# Mutations in a minibinder against a *Gymnopilus junonius* lectin domain

The target was a ricin B lectin domain-containing protein from *Gymnopilus junonius*.

Target sequence: MSGSNNNNKLFRDIKIIHSVAYSDQVVDLDAIGLTKVQGYHLGHEDPAKGNNNQHWRVDPILPSQDSNLFTLYNVRGNSYAGFEGDANNGKAIQDSLTPTVFEITPKSQGASQYIIKVPHTSSALVLDNGNNGTEIKLAGLNHNDAKQQWTFEDL

Starting sequence of the 63-residue minibinder: NFAGLTDEEKRRLGILMAAVRQNAKALSGEDKEILRSLLAALENGEITAEEFEEGFEEFLASQ

Predicted complex (target, then binder):
């Protein structure tokens, strides 16, 4: 079942997920309440020493080497980034015990910048400004919008 | 029931079930009903966790 998912090398270890649009911002689970998924500055210059609410495990949901379907597990929350209801634009991303599946693909072939979107929809994760505590939410997919682009740093 | 599965296997199965529910919610028509039937078959004990995973992989490959 599992054990030969070698094509998912991006997701070997815990990640820091960086905003391309706002270089000091990472994906952060708000430590107060553990509900809001937000942009926030990196808590420590050495991410391994920082707060684990900025530590995400990007797990493939299938053993297939071609799968681009993942969950985003937060170490601090012991839970997943997701949303309730329909994938409407403007929907806030929140912590949930029920996993949400995202399609994670390079913005273009060979790119290190990724788009994180809801499968079967045109809704992608966006960070609209670089102010700490800005909620991450769904927006209409735009591959050229750096606000919808993310990089993954191994911890 | 899934008594023969390890805790990790149960966790992964739960993730797969959630993924299938989410895909079905976003789809319509025959594709939605295929996924709903797959979930029902697992929940009714008509198929194993392995058969459920294979069924979802086959569904995705057909898309």
């Amino acid at each position: 079942m599992s054990g030969s998912n070698n094509n998912n090398k991006l997701f070997r270890d815990i990640k820091i997920i960086h905003s391309v649009a706002y270089s000091d911002q990472v994906v952060d689970l708000d430590a107060i309440g553990l509900t809001k998924v937000q942009g926030y500055h990196l808590g420590h210059e050495d991410p391994a020493k920082g707060n684990n609410n900025q530590h995400w495990r990007v797990d493939p949901i299938l053993p297939s080497q071609d799968s681009n379907l993942f969950t985003l597990y937060n170490v601090r929350g012991n839970s997943y980034a997701g949303f309730e209801g329909d994938a409407n634009n403007g929907k806030a991303i929140q912590d949930s015990l029920t996993p949400t599946v995202f399609e994670i693909t390079p913005k273009s072939q060979g790119a290190s910048q990724y788009i994180i979107k809801v499968p079967h929809t045109s809704s992608a994760l966006v960070l609209d400004n670089g102010n700490n505590g800005t909620e991450i939410k769904l927006a209409g997919l735009n591959h050229n919008d750096a606000k919808q682009q993310w990089t993954f740093e191994d911890l | 029931n899934f008594a023969g599965l390890t805790d990790e296997e149960k966790r992964r199965l739960g993730i797969l079930m959630a993924a299938v529910r989410q895909n079905a919610k976003a789809l319509s028509g025959e594709d939605k009903e295929i996924l709903r039937s797959l979930l029902a078959a697992l929940e009714n004990g008509e198929i194993t966790a392995e058969e459920f995973e294979e069924g979802f992989e086959e569904f995705l490959a057909s898309q």

All structures and binding outcomes described here were estimated by computation, and none has been measured.

## L16H/K25R

L16H/K25R probably left the binder holding the target less tightly than the starting design, the first incumbent. In helix 1, L16 had packed against the target's I61 and L62, and K25 had hydrogen-bonded to the backbone of target G85. The candidate could not be placed reliably. A polar histidine may have suited those aliphatic partners poorly, although K25R could also have contributed.

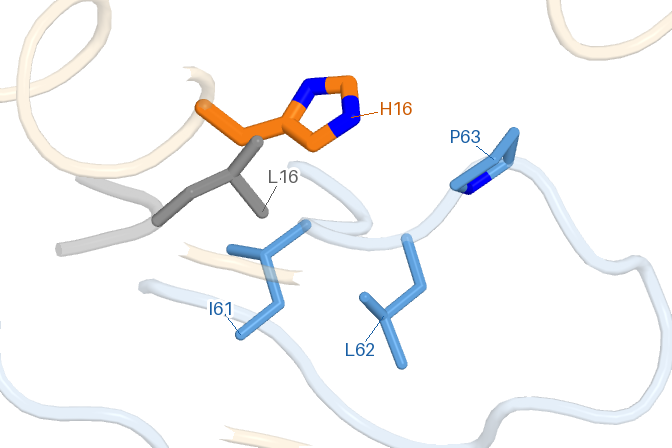
L16H beside target I61, L62 and P63, with the old side chain gray, the new one orange and target residues blue. Here and below, any dashes link polar atoms that lie close in one sampled model; the description keeps to bonds found in a majority of the models.

## L16A/E57N

The computed verdict on L16A/E57N was a large loss. Binder L16 and E57, the latter in helix 3, had both rested on target L62. No dependable complex emerged, but both replacements were shorter and plausibly uncovered this hydrophobic part of the target.

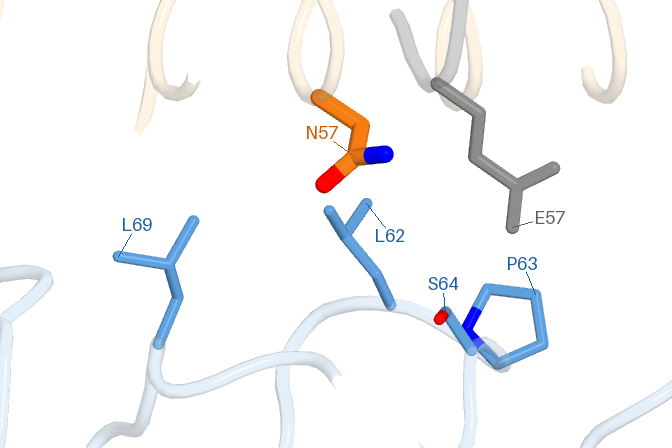
E57N with target L62, P63, S64 and L69.

## E53D/L60Y

The predicted grip of the E53D/L60Y variant loosened. Along helix 3, E53 had lain against target P63 and L60 against target L69. The new binding mode was uncertain. Aspartate offers less carbon chain for packing, and tyrosine is bulkier and more polar than leucine, so either could have been responsible.

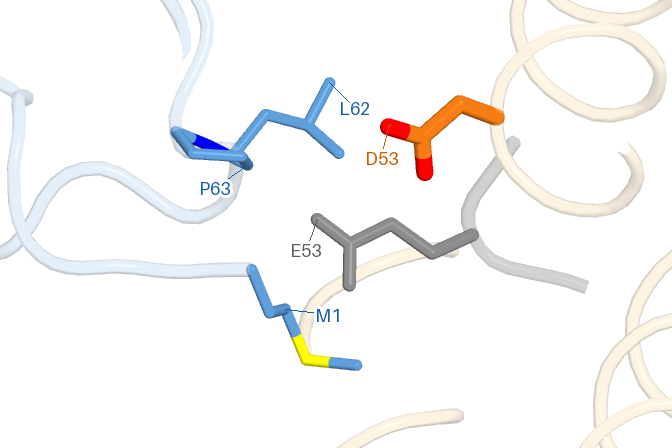
E53D, laid onto the earlier design's pose, with target M1, L62 and P63.

## E50M/E53A

The binder with E50M/E53A was expected to bind less avidly than the incumbent, and its position on the target was unresolved. E50, in helix 3, had made no persistent contact, so suspicion fell more on E53A, which removed most of the side chain that had met target P63.

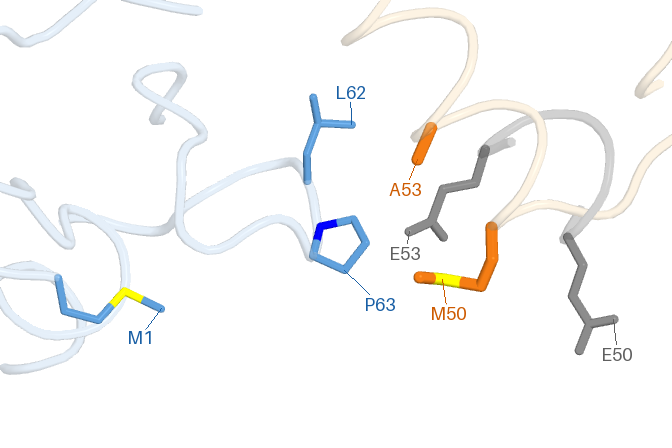
E53A and E50M with target M1, L62 and P63.

## I15L/Q22M

With I15L/Q22M, the binder was predicted to bind much worse. In helix 1, I15 had packed on target I61 and P99, while Q22 both lay against target V101 and hydrogen-bonded to its backbone. No trustworthy arrangement was found. Methionine lacks the amide for that bond and leucine branches differently from isoleucine, so both polar pairing and shape may have suffered.

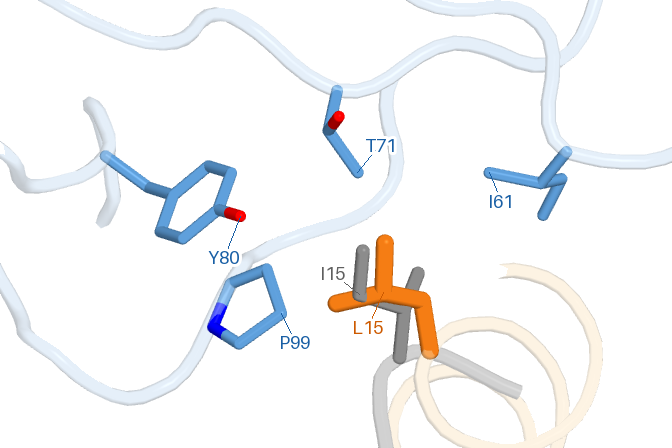
I15L with target I61, T71, Y80 and P99.

## N23F/K25S

In the predictions, the N23F/K25S variant bound far more strongly, and it became the incumbent. N23, in helix 1, had packed on and hydrogen-bonded to target H120. F23 gave up the bond but spread across target L69, V101, P119 and H120. S25 had no lasting contact in place of the lysine's bond to G85, and binder A19 and E53 drew back from V101 and P63, respectively. Burying a ring against a largely nonpolar patch probably outweighed these losses, though the two mutations were not tested separately.

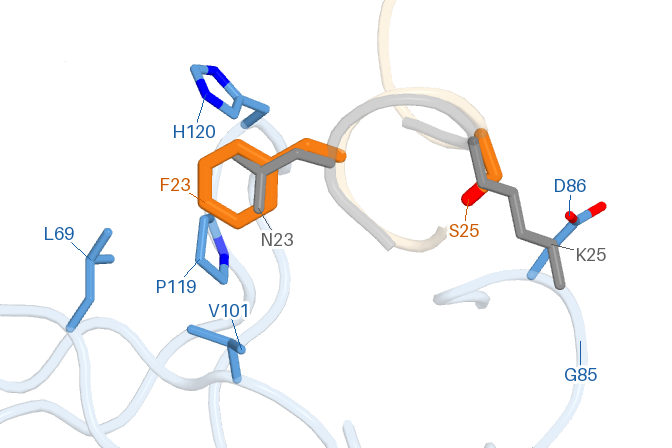
N23F and K25S with target L69, G85, D86, V101, P119 and H120.

## A19L/L27R

A19L/L27R probably left the binder attached much less tightly. A19, in helix 1, had only grazed target I61 and V101, and the loop residue L27 had packed on target H120. The candidate had no well-defined placement. There may have been too little room for leucine at 19, or a charged arginine may have been a poor partner for the histidine ring.

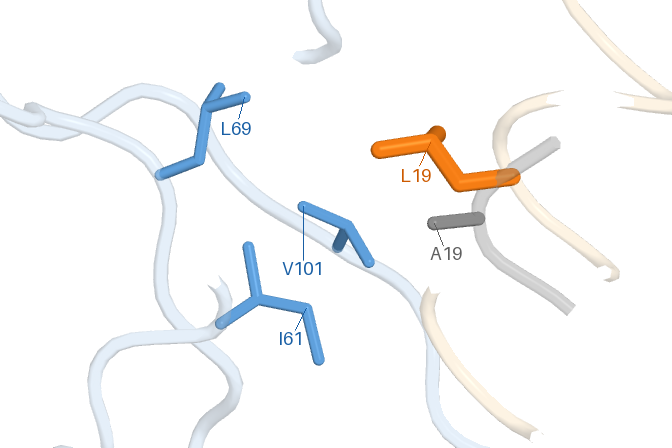
A19L with target I61, L69 and V101.

## F23V/L27Y

For F23V/L27Y, the computed verdict was a heavy loss. V23 kept none of the phenylalanine's contacts, whereas Y27 still packed on target H120. Elsewhere, binder A19, E53 and F56 settled against target V101, P63 and L62, respectively, and I15 came away from target I61. These gains apparently could not compensate for a valine too short to reach the patch.

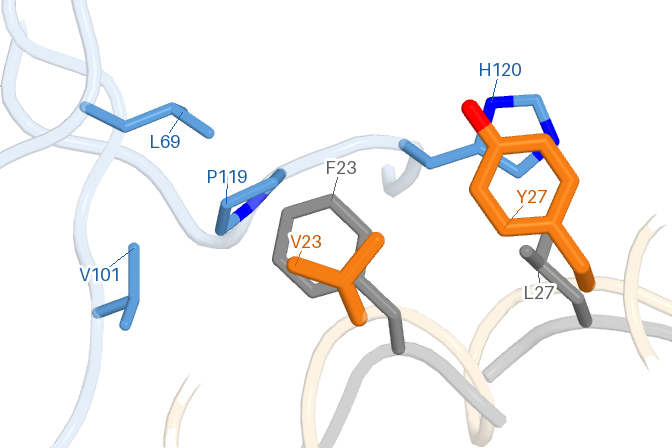
F23V and L27Y with target L69, V101, P119 and H120.

## F23W/L27S

The modelled grip of the F23W/L27S variant loosened greatly. W23 retained target L69, P119 and H120 but missed V101, and S27 merely brushed H120. The larger ring may have fitted less well, or the loss of leucine packing at 27 may have been the greater cost.

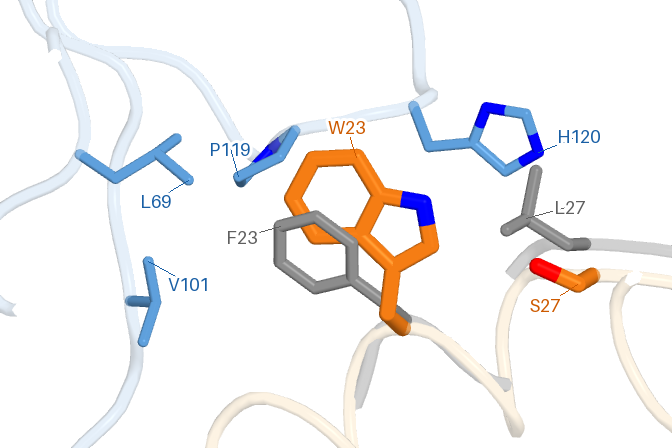
F23W and L27S with target L69, V101, P119 and H120.

## E53V/Q63L

The binder with E53V/Q63L was expected to bind less avidly than the incumbent. E53 had lightly touched target L62 and P63, and V53 made no stable contact. At the binder's C-terminus, L63 skimmed target H120 just as Q63 had. As with aspartate and alanine, a shorter side chain at 53 accompanied a loss, suggesting that reach mattered there.

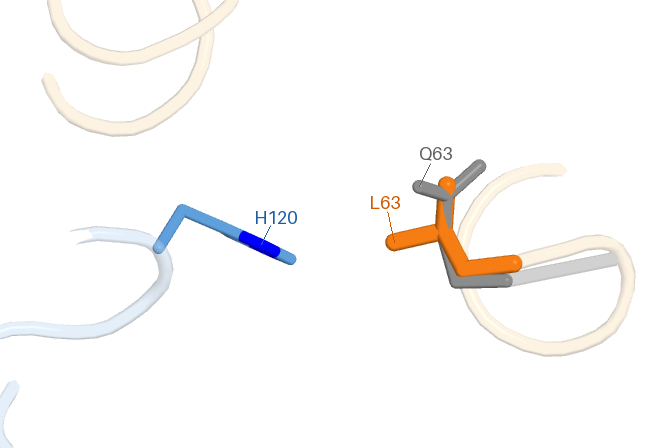
Q63L with target H120.

## E53Q/F56L

Given E53Q/F56L, the binder was predicted to bind better, and this candidate became the incumbent, retaining N23F/K25S. Q53 packed on target L62 and P63, which the glutamate had only grazed. One turn along helix 3, a faint contact between F56 and target I61 gave way to an equally faint one between L56 and target L62. Glutamine keeps glutamate's length without its charge, which may have eased packing on a nonpolar loop, but the smaller residue at 56 could also have let the helix settle.

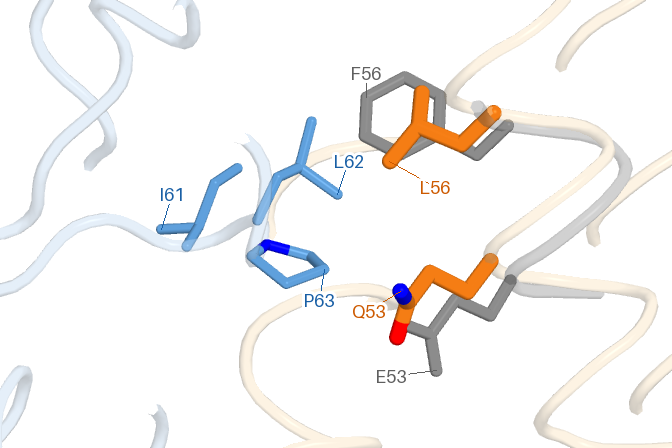
E53Q and F56L with target I61, L62 and P63.

## D7P/G55R

It seemed from the models that the D7P/G55R variant bound about as strongly as the incumbent, which was kept. Neither position 7 in helix 1 nor position 55 in helix 3 engaged the target consistently before or after mutation, which probably explained the tolerance of such different chemistry.

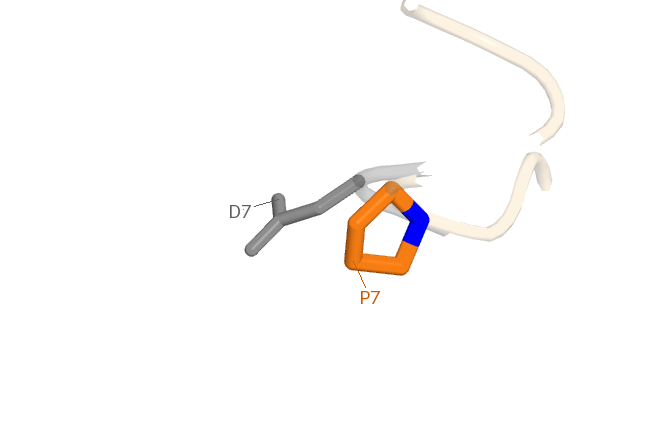
D7P, with no target residue close enough to be drawn.

## L16F/F59S

L16F/F59S probably left the binder far more weakly bound. L16 had packed on target I61, while F59, in helix 3, had been in marginal contact with target H120. The predictions settled on no reliable complex. Leucine's shape may have mattered at 16, where histidine and alanine had also appeared in weaker candidates, although removing the ring at 59 might have disturbed the binder's own packing.

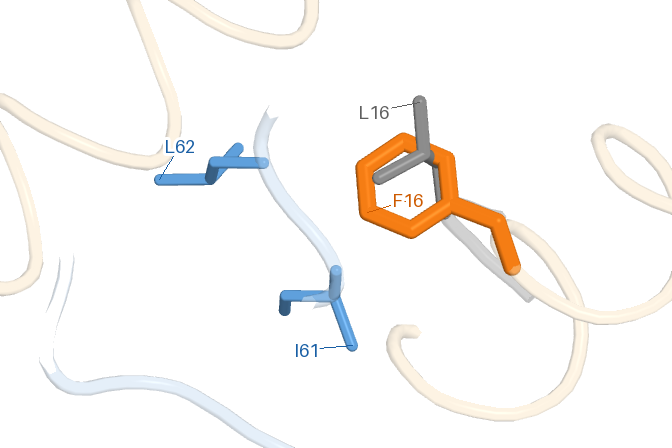
L16F with target I61 and L62.

## R11V/Q22F

The computed verdict on R11V/Q22F was a substantial loss, with the binding mode left in doubt. R11, in helix 1, had sat near the like-charged target R57, so its removal had no obvious cost. Phenylalanine at 22, like methionine earlier, could not supply the side-chain hydrogen bond to the backbone of target V101, making it the likelier cause.

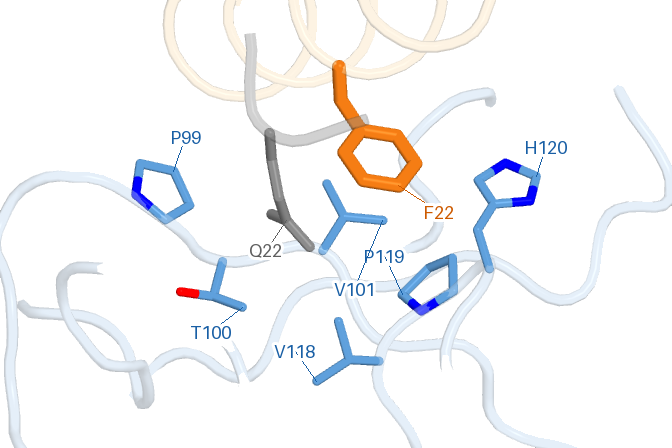
Q22F with target P99, T100, V101, V118, P119 and H120.

## E8D/R11A

The predicted grip of the E8D/R11A variant neither tightened nor loosened, and the incumbent stood. Position 8, in helix 1, stayed clear of the target, as did the new A11. Removing the positive charge near target R57 brought no evident benefit, and this tolerance at 11 pointed further toward Q22F in the preceding loss.

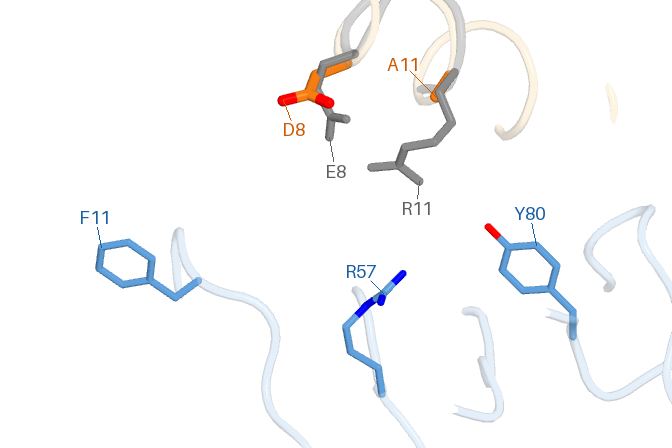
R11A and E8D with target F11, R57 and Y80.

## I15F/L56F

The binder with I15F/L56F was expected to bind far less avidly than the incumbent. F15 kept target I61 and P99 and added Y80, while the restored F56 only grazed target I61 and L62. However, binder L16 lost its packing on I61, F23 on V101 and Q53 on L62. The extra bulk may have propped the helices away from the target, so that a local gain cost contacts across the interface.

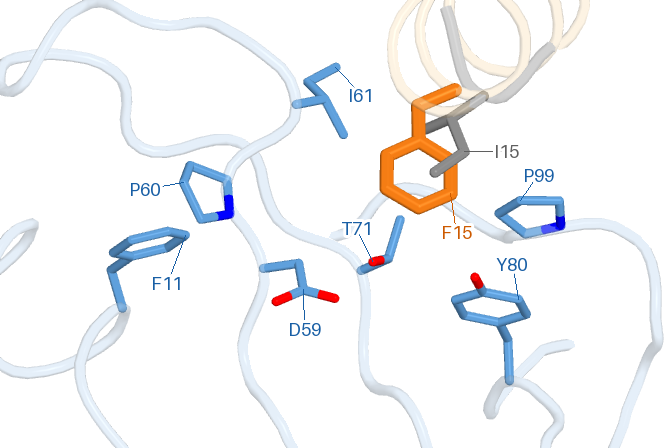
I15F with target F11, D59, P60, I61, T71, Y80 and P99.

## E8R/R11G

With E8R/R11G, the binder was predicted to bind about equally well, and the incumbent was retained. Neither R8 nor G11 held a contact with the target. Even a charge reversal at 8 and removal of the side chain facing target R57 were tolerated together, suggesting that this stretch of helix 1 contributed little.

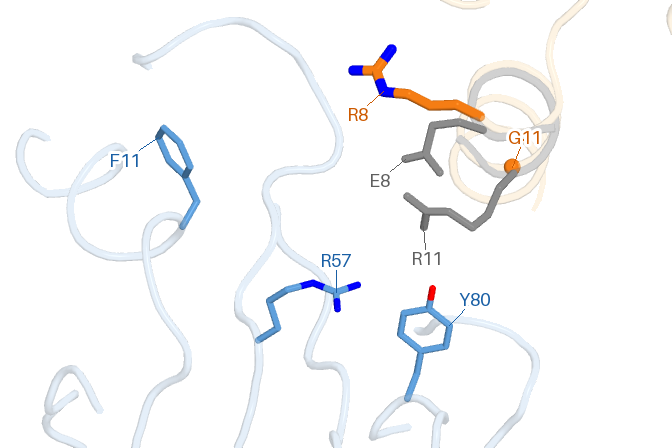
R11G and E8R with target F11, R57 and Y80.

## I15W/E57F

The I15W/E57F variant appeared in the predictions to bind much less strongly than the incumbent. I15 had rested on target I61 and P99, and E57 on target L62. No credible placement was obtained for the candidate. Tryptophan may have crowded position 15, as phenylalanine had seemed to, but the new ring at 57 could not be excluded as a cause.

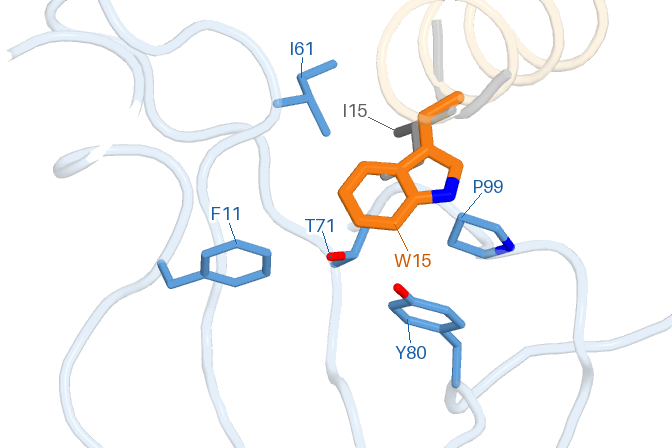
I15W with target F11, I61, T71, Y80 and P99.

## E8K/F23L

E8K/F23L probably left the binder holding on less tightly. K8, like E8, formed no steady contact. L23 packed only on target P119, giving up L69, V101 and H120. Because other changes at 8 had been tolerated, the loss most likely reflected leucine's inability to cover the surface spanned by phenylalanine.

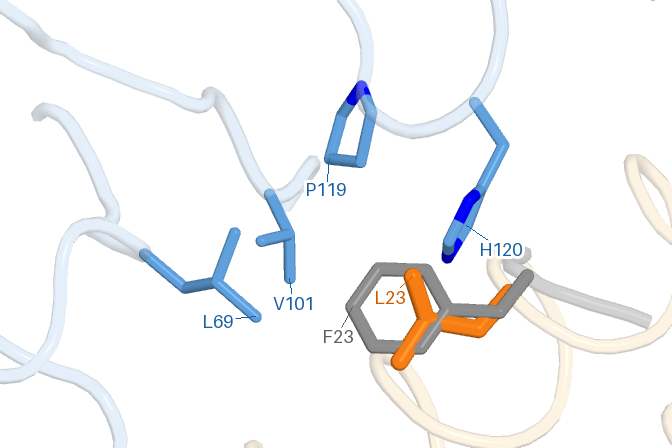
F23L with target L69, V101, P119 and H120.

## The final design

The best design carried N23F/K25S/E53Q/F56L. Its interface was modelled with confidence, and it was predicted to bind far better than the starting design.

Final sequence: NFAGLTDEEKRRLGILMAAVRQFASALSGEDKEILRSLLAALENGEITAEEFQEGLEEFLASQ

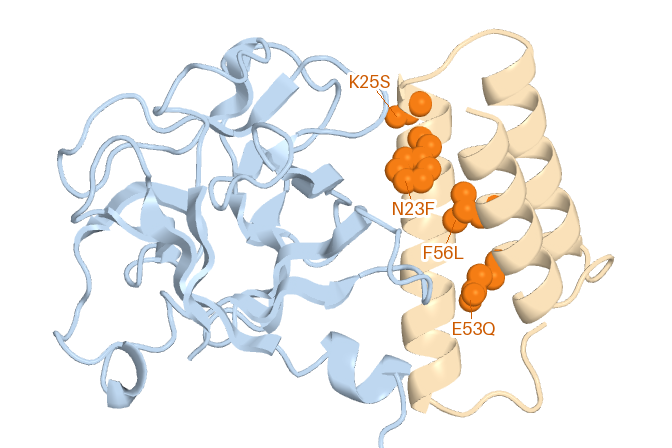
The final complex, with the target pale blue, the binder pale orange and side chains that differ from the start as orange spheres.

## What the target wanted from a binder

The predictions favored close nonpolar packing on the target's I61–P63 loop and on L69, P99, V101, P119 and H120. Since mutations came in pairs, the preference at each binder position remained an inference.

Phenylalanine was favored at 23, bridging target L69, V101, P119 and H120, and candidates with valine, leucine or tryptophan there fell short. Medium-sized aliphatic residues supplied much of the remaining surface: I15 on target I61 and P99, L16 on I61, L27 on H120 and L60 on L69. Small alanines sat at 18, against target P99, and at 19. Q22 provided a hydrogen bond to the backbone of target V101. In helix 3, the predictions preferred a long, neutral Q53 on target L62 and P63, accompanied by L56, with E57 also resting on L62.

The changes to avoid were those that accompanied predicted losses: rings at 15 or 16, an alanine at 16, hydrophobic replacements for Q22, and shorter side chains at 53 or 57. Binder positions 7, 8, 11 and 55 accepted varied chemistry with little predicted effect.